# Antibody variants against the death domain adaptor of CASP2 and RIPK1

The target is CASP2 and RIPK1 domain containing adaptor with death domain.

Target sequence: MDARDKQVLRSLRLVLCSEVLVEGLIIQYLYQEGILTENHLQEIKSQATSHRKTMMLLDILPTRGPKAFQTFLDSLQEFPWVRDNLERKRKEMMAENPGRIIRLEEPNSLPRCKICCVQTIQERWLSSLL

Starting antibody Fv, numbered sequentially along each chain: VH: QVQLQESGPGLVKPSETLSLTCTVSGFDDIYYQIHWVRQAPGKGLEWLGVIYAGGVTQYNTPFTSRLTISVDTSKNQFSLKLSSVTAADTAVYYCARLSSKEPDHWGQGTLVTVSS VL: EIVLTQSPDFQSVTPKEKVTITCRASQSVSRFLHWYQQKPDQSPKLLIKHATTLESGIPSRFSGSGSGTDFTLTINSLEAEDAATYYCQQHGSSLYTFGQGTKLEIK

A model of the two together, with the target as the first chain:
């Protein structure tokens, strides 16, 4: 997955965790198209909550080659508002920085997260509140 | 349990910026989708835009140049700013939590009149 | 942009009659269409989610049908309290749109 597409997923990570249910059609389509392995399916299904299933998928996708982002978009037929937001963000990054290395934003601009897509971040936020 | 409350000035002069706040309580503050919807007197509902978890915004096409939606997550407060207002922007303004997964919650609305 | 066109714009109705309101989308929204009721000086109230799913606490005389571009809200035995404006709303894209509304009044 190229750096621009990785940044799109990162910038919309909380939207994806809150709006998308990945168990079912999404992960089965990604498996059929060769983006996910059987081991990936089992790891995702083994997660205790729907948020954690989405987090696991979003951790795997950036590692799954150049077709992973588009195949993920194609799997979002039941979440058209999310797919449209991903496509719009991708187009914005291509138009703003054509052919350039995309600068990643620093995580310190992210909102506070009680149920974060990253377990370590959640624990750090909770510790800072106590 | 979820409650939304709009607040702001009821009167705004033409060419100035309309500024409203939506205070949200009684809900998980990390997974939010807050919409702004307005209704001119005697007219239908008009969707203005949305802010998602992480501060991602989407605006209705006619408003992309004038509308800013923002959040202060430390206060569970959402802001709407509409610049260069005219009498056509006179409306009741609602904030609402609209979700495909959860029940809708609407604020009671606040009337904003644009008048010289 | 997806345009929703409701019909009729206005209807004066007698209690206990069956009322049908239609909503047509300019392009397919699949099942991502909702119906709202709004009484004077009140916030909109969700009646029907995803074209056909009745929200909790909504009377069973309300029903929704349709998919794609053509949708219908039905009130099977109109009551006086159902006098209101009704809106369809779509979520089949990143932009939300409302229909222009249908006002029901009691004769």
């Amino acid at each position: 997955m190229d750096a621009r597409d990785k940044q799109v997923l990162r910038s919309l990570r909380l939207v994806l965790c809150s709006e998308v249910l990945v168990e079912g059609l999404i992960i089965q389509y990604l498996y059929q198209e060769g983006i996910l392995t059987e081991n990936h399916l089992q790891e995702i299904k083994s997660q205790a909550t729907s948020h954690r299933k989405t987090m696991m998928l979003l951790d795997i996708l950036p590692t799954r080659g150049p077709k992973a982002f588009q195949t993920f978009l194609d799997s979002l037929q039941e979440f058209p508002w999310v797919r449209d937001n991903l496509e719009r963000k991708r187009k914005e990054m291509m138009a703003e920085n054509p052919g350039r290395i995309i600068r990643l934003e620093e995580p310190n601009s992210l909102p506070r997260c009680k149920i974060c897509c990253v377990q370590t971040i959640q624990e750090r936020w909770l510790s800072s509140l106590l | 349990q979820v409650q939304l409350q709009e607040s702001g000035p009821g009167l705004v002069k033409p060419s100035e910026t309309l500024s409203l706040t939506c205070t949200v309580s009684g809900f998980d503050d990390i997974y939010y989708q807050i919409h702004w919807v307005r209704q001119a007197p005697g007219k239908g509902l008009e969707w203005l835009g949305v802010i998602y978890a992480g501060g991602v915004t989407q605006y209705n096409t006619p408003f992309t140049s004038r509308l800013t939606i923002s959040v202060d997550t430390s206060k569970n407060q959402f802001s709407l700013k509409l610049s260069s207002v005219t009498a056509a922007d006179t409306a009741v303004y609602y904030c609402a939590r609209l979700s495909s997964k959860e029940p809708d919650h609407w604020g009671q609305g606040t009337l904003v009149t644009v008048s010289s | 942009e997806i345009v929703l066109t409701q019909s009729p714009d206005f209807q004066s109705v007698t209690p206990k009659e069956k009322v049908t309101i239609t909503c047509r989308a300019s392009q397919s929204v699949s099942r991502f269409l909702h119906w709202y009721q709004q009484k004077p000086d009140q916030s909109p109230k969700l009646l029907i989610k995803h074209a056909t799913t009745l929200e909790s606490g909504i009377p069973s005389r309300f029903s929704g049908s349709g998919s794609g571009t053509d949708f219908t809200l039905t009130i099977n035995s109109l009551e006086a309290e159902d006098a209101a404006t009704y809106y369809c709303q779509q979520h089949g894209s990143s932009l939300y749109t409302f229909g222009q509304g249908t006002k029901l009044e009691i004769k």

Every structure here, and every gain, loss or tie, is a computed estimate rather than a measurement.

## The VL loops around target P80 and W81

VL F32 rests against target E78, P80 and W81. How would you describe the impact of F32H on binding?

Prediction: Negative, most likely. The design has no reliable modelled placement. Histidine is smaller and more polar, so it probably covers the proline and tryptophan rings less well.

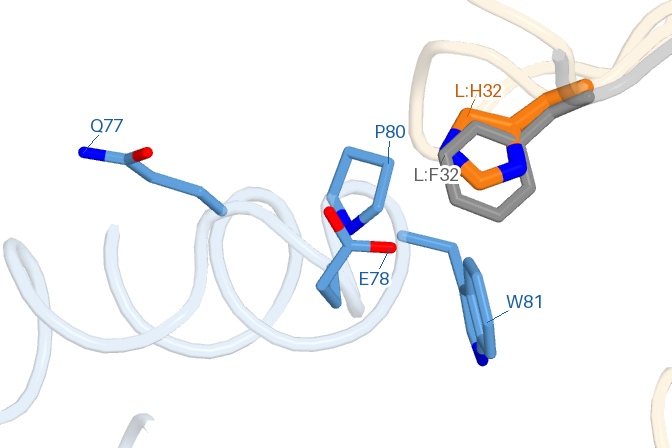
VL F32H on the parent's pose, with the old side chain gray, the new one orange, and target Q77, E78, P80 and W81 blue. Here and below, any dashes link polar atoms that lie close in one sampled model; the text follows the consensus of the predictions, so the two can differ.

VL G92 only grazes target P80. Should the G92Y design bind worse than the parent sequence?

Prediction: No, it should bind better, and it becomes the parent sequence. The tyrosine lies against target P80, hydrogen-bonds to R83 and forms a backbone-to-backbone hydrogen bond with W81. VL S93 and S94 gain bonds to target D84, while VH Q58 switches from target R88 to N85. The ring plausibly fills space that glycine leaves empty.

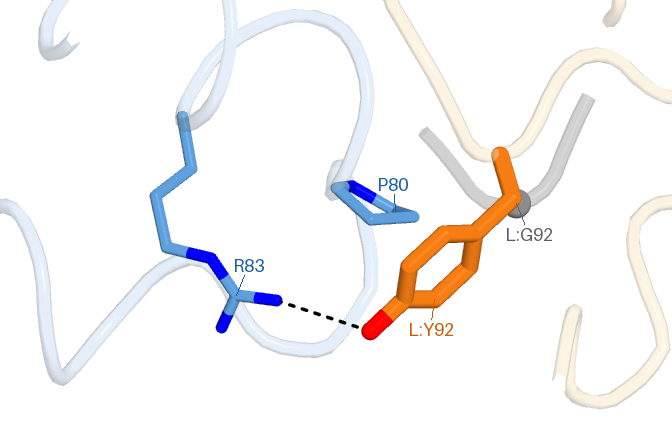
VL G92Y with target P80 and R83.

VL H91 leans on target W81. Would swapping the parent sequence for the H91D design improve the binder?

Prediction: No, a large setback. No dependable pose emerges. A negative charge is probably costly beside tryptophan, on a target patch that already carries E78 and D84.

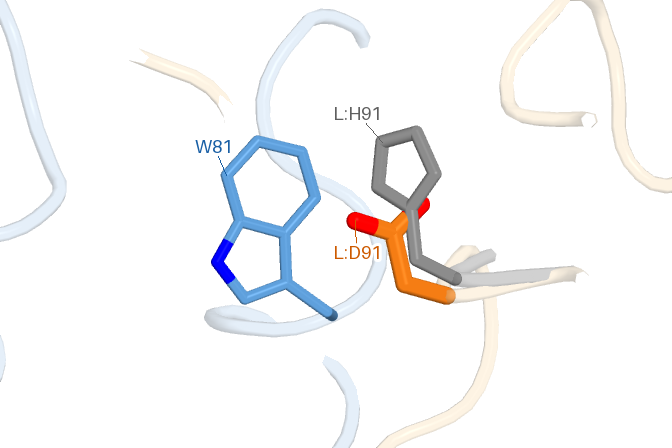
VL H91D on the parent's pose, beside target W81.

VH D29 has no stable target contact, whereas VL F32 touches target E78, P80 and W81. Put plainly, does VH D29V with VL F32N help or harm binding?

Prediction: It harms it greatly, and the pose is uncertain. Losing the phenyl ring is a likely cause, given F32H, but the valine may contribute.

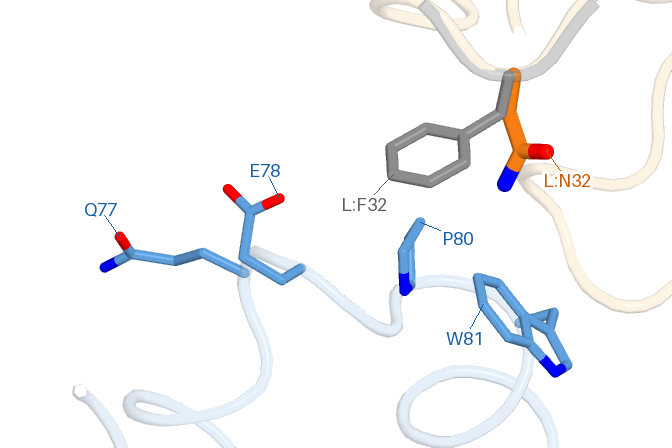
VL F32N on the parent's pose, with target Q77, E78, P80 and W81.

VL Y92 contacts target P80, W81 and R83, while VL S94 hydrogen-bonds to target D84 and R88 and touches N85. What impact do Y92F and S94L have together?

Prediction: Strongly negative, most likely. The binder shifts, leaving VL F92 against only target P80 and VL L94 against N85. VH S100 also loses target W81. Removing both hydroxyls probably undoes a polar network, though neither change is tested alone.

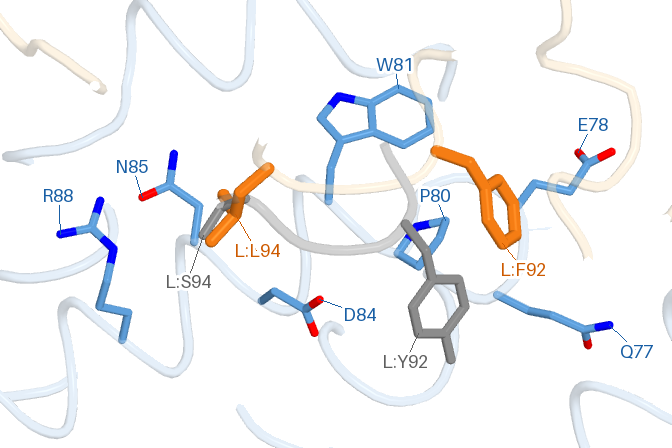
VL Y92F and S94L, with target residues including P80, W81, D84, N85 and R88.

## The VH loops along target L14 to E19

VH G54 just brushes target L14. Should we expect G54S to bind worse than the parent sequence?

Prediction: Yes, far worse, with no trustworthy pose. This spot may lack room for a side chain, or the loop may need a backbone shape that favors glycine.

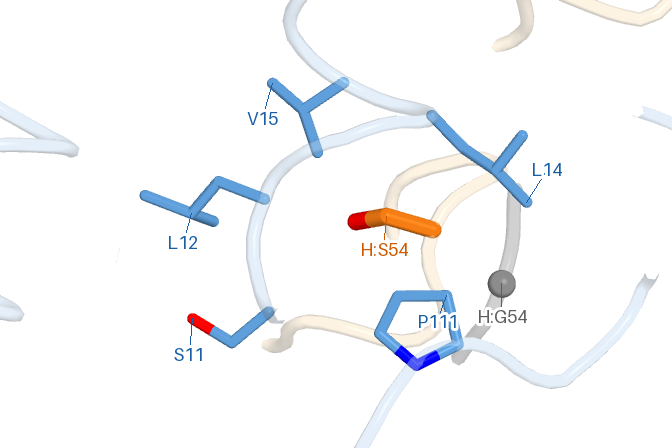
VH G54S on the parent's pose, near target S11, L12, L14 and V15.

In the starting complex, VH Y31 sits against target C17, S18 and H51, and VH G54 skims target L14. Would Y31Q with G54E improve on the parent sequence?

Prediction: No, a major setback. The design cannot be placed with confidence. Since G54S alone fares so poorly, losing the glycine may be explanation enough.

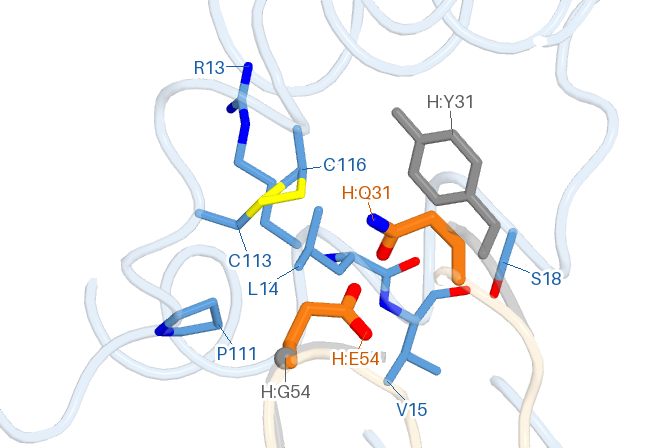
VH Y31Q and G54E on the parent's pose, with target residues including R13, L14, V15 and S18.

VH D29 makes no lasting contact, and VH S100 touches target W81. Do D29E and S100R together help or harm binding?

Prediction: They harm it. In a shifted pose, VH E29 grazes target T49, while VH R100 forms a salt bridge and a backbone hydrogen bond with target E19 and rests on F79. However, VH Y31 loses target S18, VH V56 loses target L12, and VH Q58 loses target N85. The rearrangement may cost more than the new contacts repay.

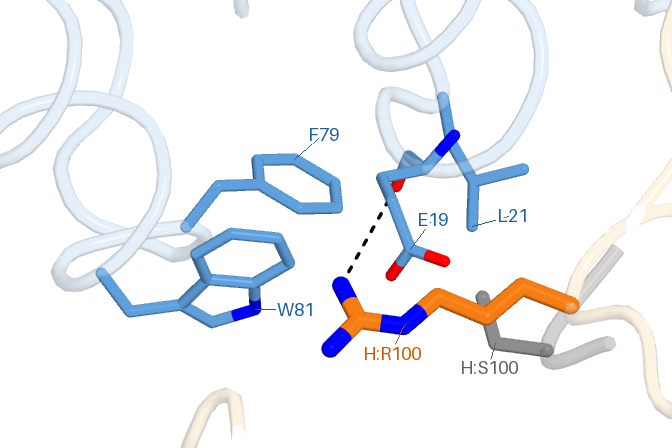
VH S100R, with the parent laid onto the new pose, near target E19, L21, F79 and W81.

VH Q33 hydrogen-bonds to target E19, and VL R31 forms a salt bridge with target E78. How does VH Q33S with VL R31K affect binding?

Prediction: Positively, most likely, and both changes enter the parent sequence. Both interactions survive. VH Y52 gains contact with target E19 and VH K101 with target V20, although VH Q58 loses target N85. Smaller side chains may let the loops settle closer, but the credit cannot be divided.

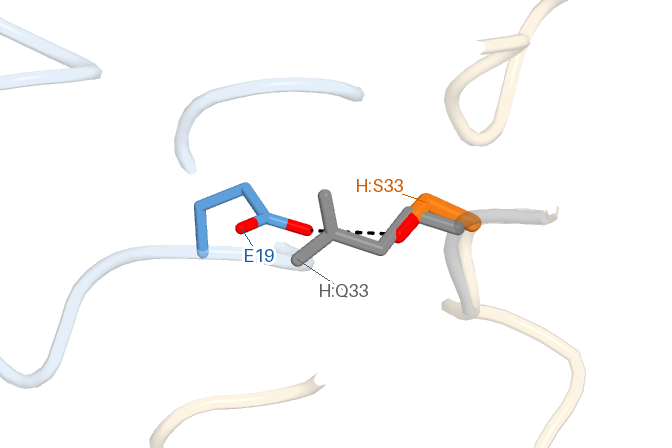
VH Q33S, with the parent laid onto the new pose, beside target E19.

## Aromatic positions and their neighbors in both chains

VL H91 presses on target W81, which VL Y96 hardly reaches. Should a design with H91R and Y96F bind worse than the parent sequence?

Prediction: No, it should bind better, and both changes carry forward. VL F96 now lies against target W81, while VL R91 only skims target P80 and W81. A nonpolar ring may suit the tryptophan, and a positive charge its acidic surroundings, though only the pair is tested.

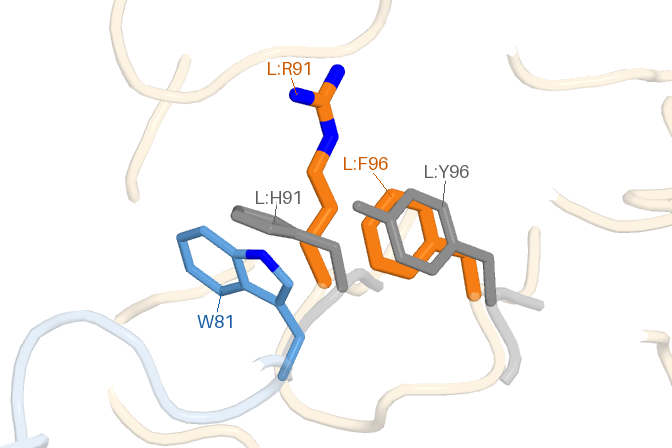
VL H91R and Y96F around target W81.

VH Y31 now spans target L14, C17, S18, H51 and M55. Would switching to Y31N be an improvement?

Prediction: No, it is a lateral move, so the parent sequence stays. Asparagine touches only target S18, which suggests that the tyrosine's broad contact adds little.

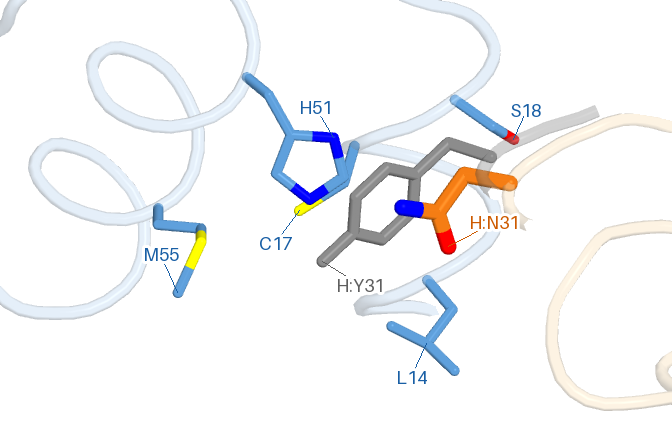
VH Y31N with target L14, C17, S18, H51 and M55.

VH A53 nestles against target L14, and VH Q58 hydrogen-bonds to target R88. In plain terms, does A53G with Q58R help or harm binding?

Prediction: It harms it severely. The binder moves, VH G53 holds no stable contact, and VH R58 bonds to the backbone of target S18. VH K101 loses contacts with target S18 and E19. The missing methyl group, repulsion from target R88, or both could be responsible.

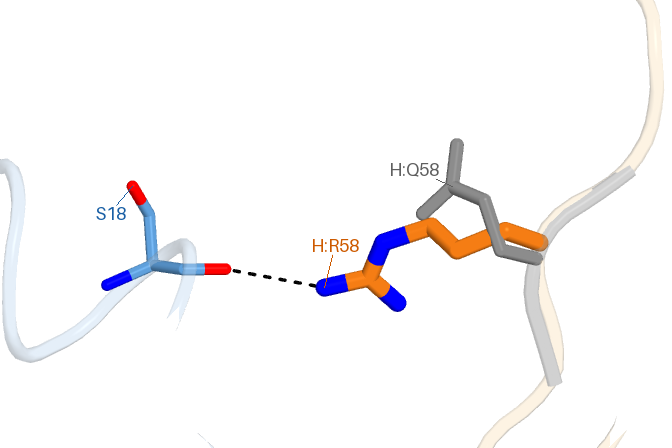
VH Q58R, with the parent laid onto the new pose, beside target S18.

VL F32 covers target E78, P80 and W81, while VL Y92 meets target P80 and the W81 backbone. How would you describe the effect of F32Y with Y92R?

Prediction: Very negative, most likely. In an altered pose, VL Y32 retains only target P80, VL R92 merely brushes target W81, and VL F96 loses that tryptophan. Added polarity probably disrupts the aromatic cluster, with each change's share unknown.

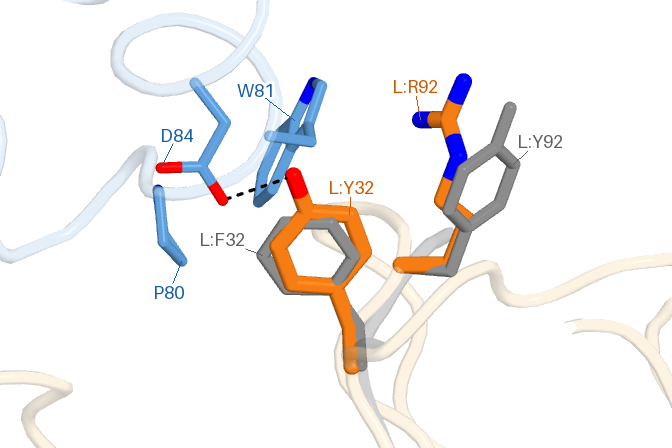
VL F32Y and Y92R, with the parent laid onto the new pose, near target P80, W81 and D84.

VH Y31 still contacts target L14, C17, S18, H51 and M55. Is Y31F expected to bind worse than the parent sequence?

Prediction: No, about the same, and tyrosine is kept. Phenylalanine makes no consistent target contact, so the contacts do not explain the tie. As with Y31N, the position appears tolerant.

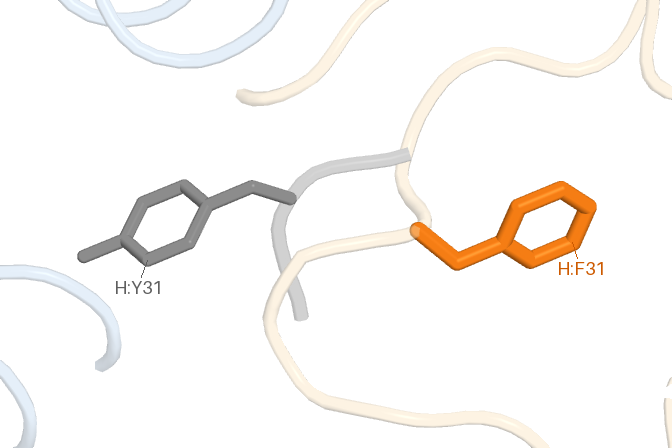
VH Y31F, with the parent laid onto the new pose and no target residue near enough to draw.

VH Y52 lies against target V15 and E19 and hydrogen-bonds to N85, while VL S93 lightly touches target W81 and D84. Would adopting VH Y52I with VL S93D improve the binder?

Prediction: No, a large setback. The pose changes, and VH I52 touches target V15 and W81 without the N85 bond. VH S100 and VL F32 both lose target W81, and VL D93 stays at the fringe. Losing the tyrosine and placing an acid near target D84 are both plausible causes.

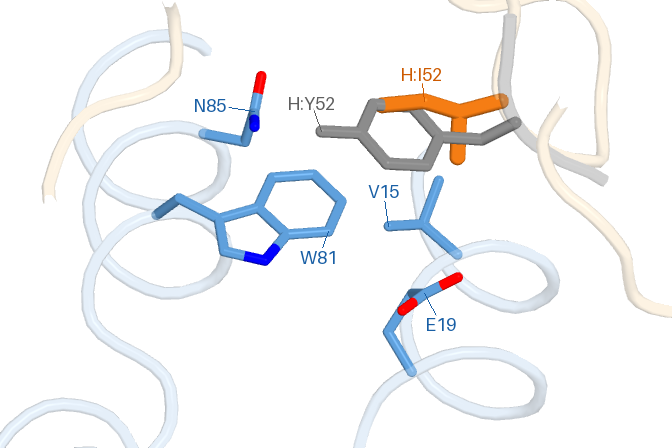
VH Y52I with target V15, E19, W81 and N85.

## The whole interface

The best design combines VH Q33S with VL R31K, H91R, G92Y and Y96F, and is predicted to bind far better than the start.

Its sequence: VH: QVQLQESGPGLVKPSETLSLTCTVSGFDDIYYSIHWVRQAPGKGLEWLGVIYAGGVTQYNTPFTSRLTISVDTSKNQFSLKLSSVTAADTAVYYCARLSSKEPDHWGQGTLVTVSS VL: EIVLTQSPDFQSVTPKEKVTITCRASQSVSKFLHWYQQKPDQSPKLLIKHATTLESGIPSRFSGSGSGTDFTLTINSLEAEDAATYYCQQRYSSLFTFGQGTKLEIK

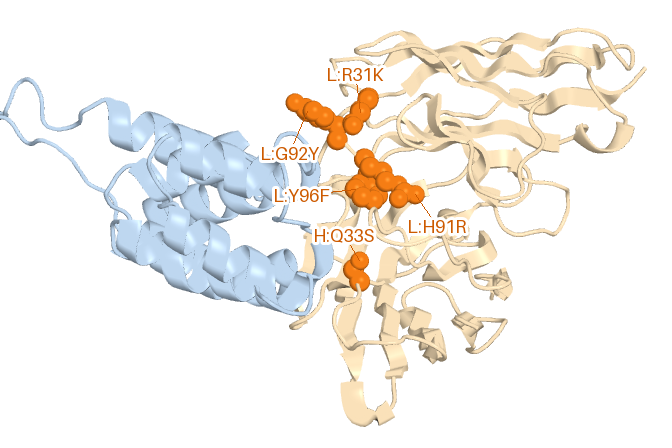
The final complex, with the target pale blue, the binder pale orange and side chains that differ from the start as orange spheres.

In VL, the predictions favor aromatic rings at F32, Y92 and F96 around target P80 and W81. Flanking them are a positive residue at VL 31 for target E78 and a small hydrogen-bonding residue at VL 94 for target D84.

In VH, they favor glycine at 54, with Y52, A53 and V56 covering target L12, L14 and V15. Polar partners complete the interface: VH S33 for target E19, VH Q58 for target R88, and VH K101 for the target backbone at C17, S18 and V20. VH 31 accepts several side chains. Many of these preferences rest on paired changes or on modelled contacts alone.

The clearest things to avoid, by prediction, are aspartate at VL 91, histidine at VL 32 and even a small side chain at VH 54. Paired changes also argue against arginine at VH 58, VH 100 or VL 92, and against stripping the hydroxyls from both VL 92 and VL 94.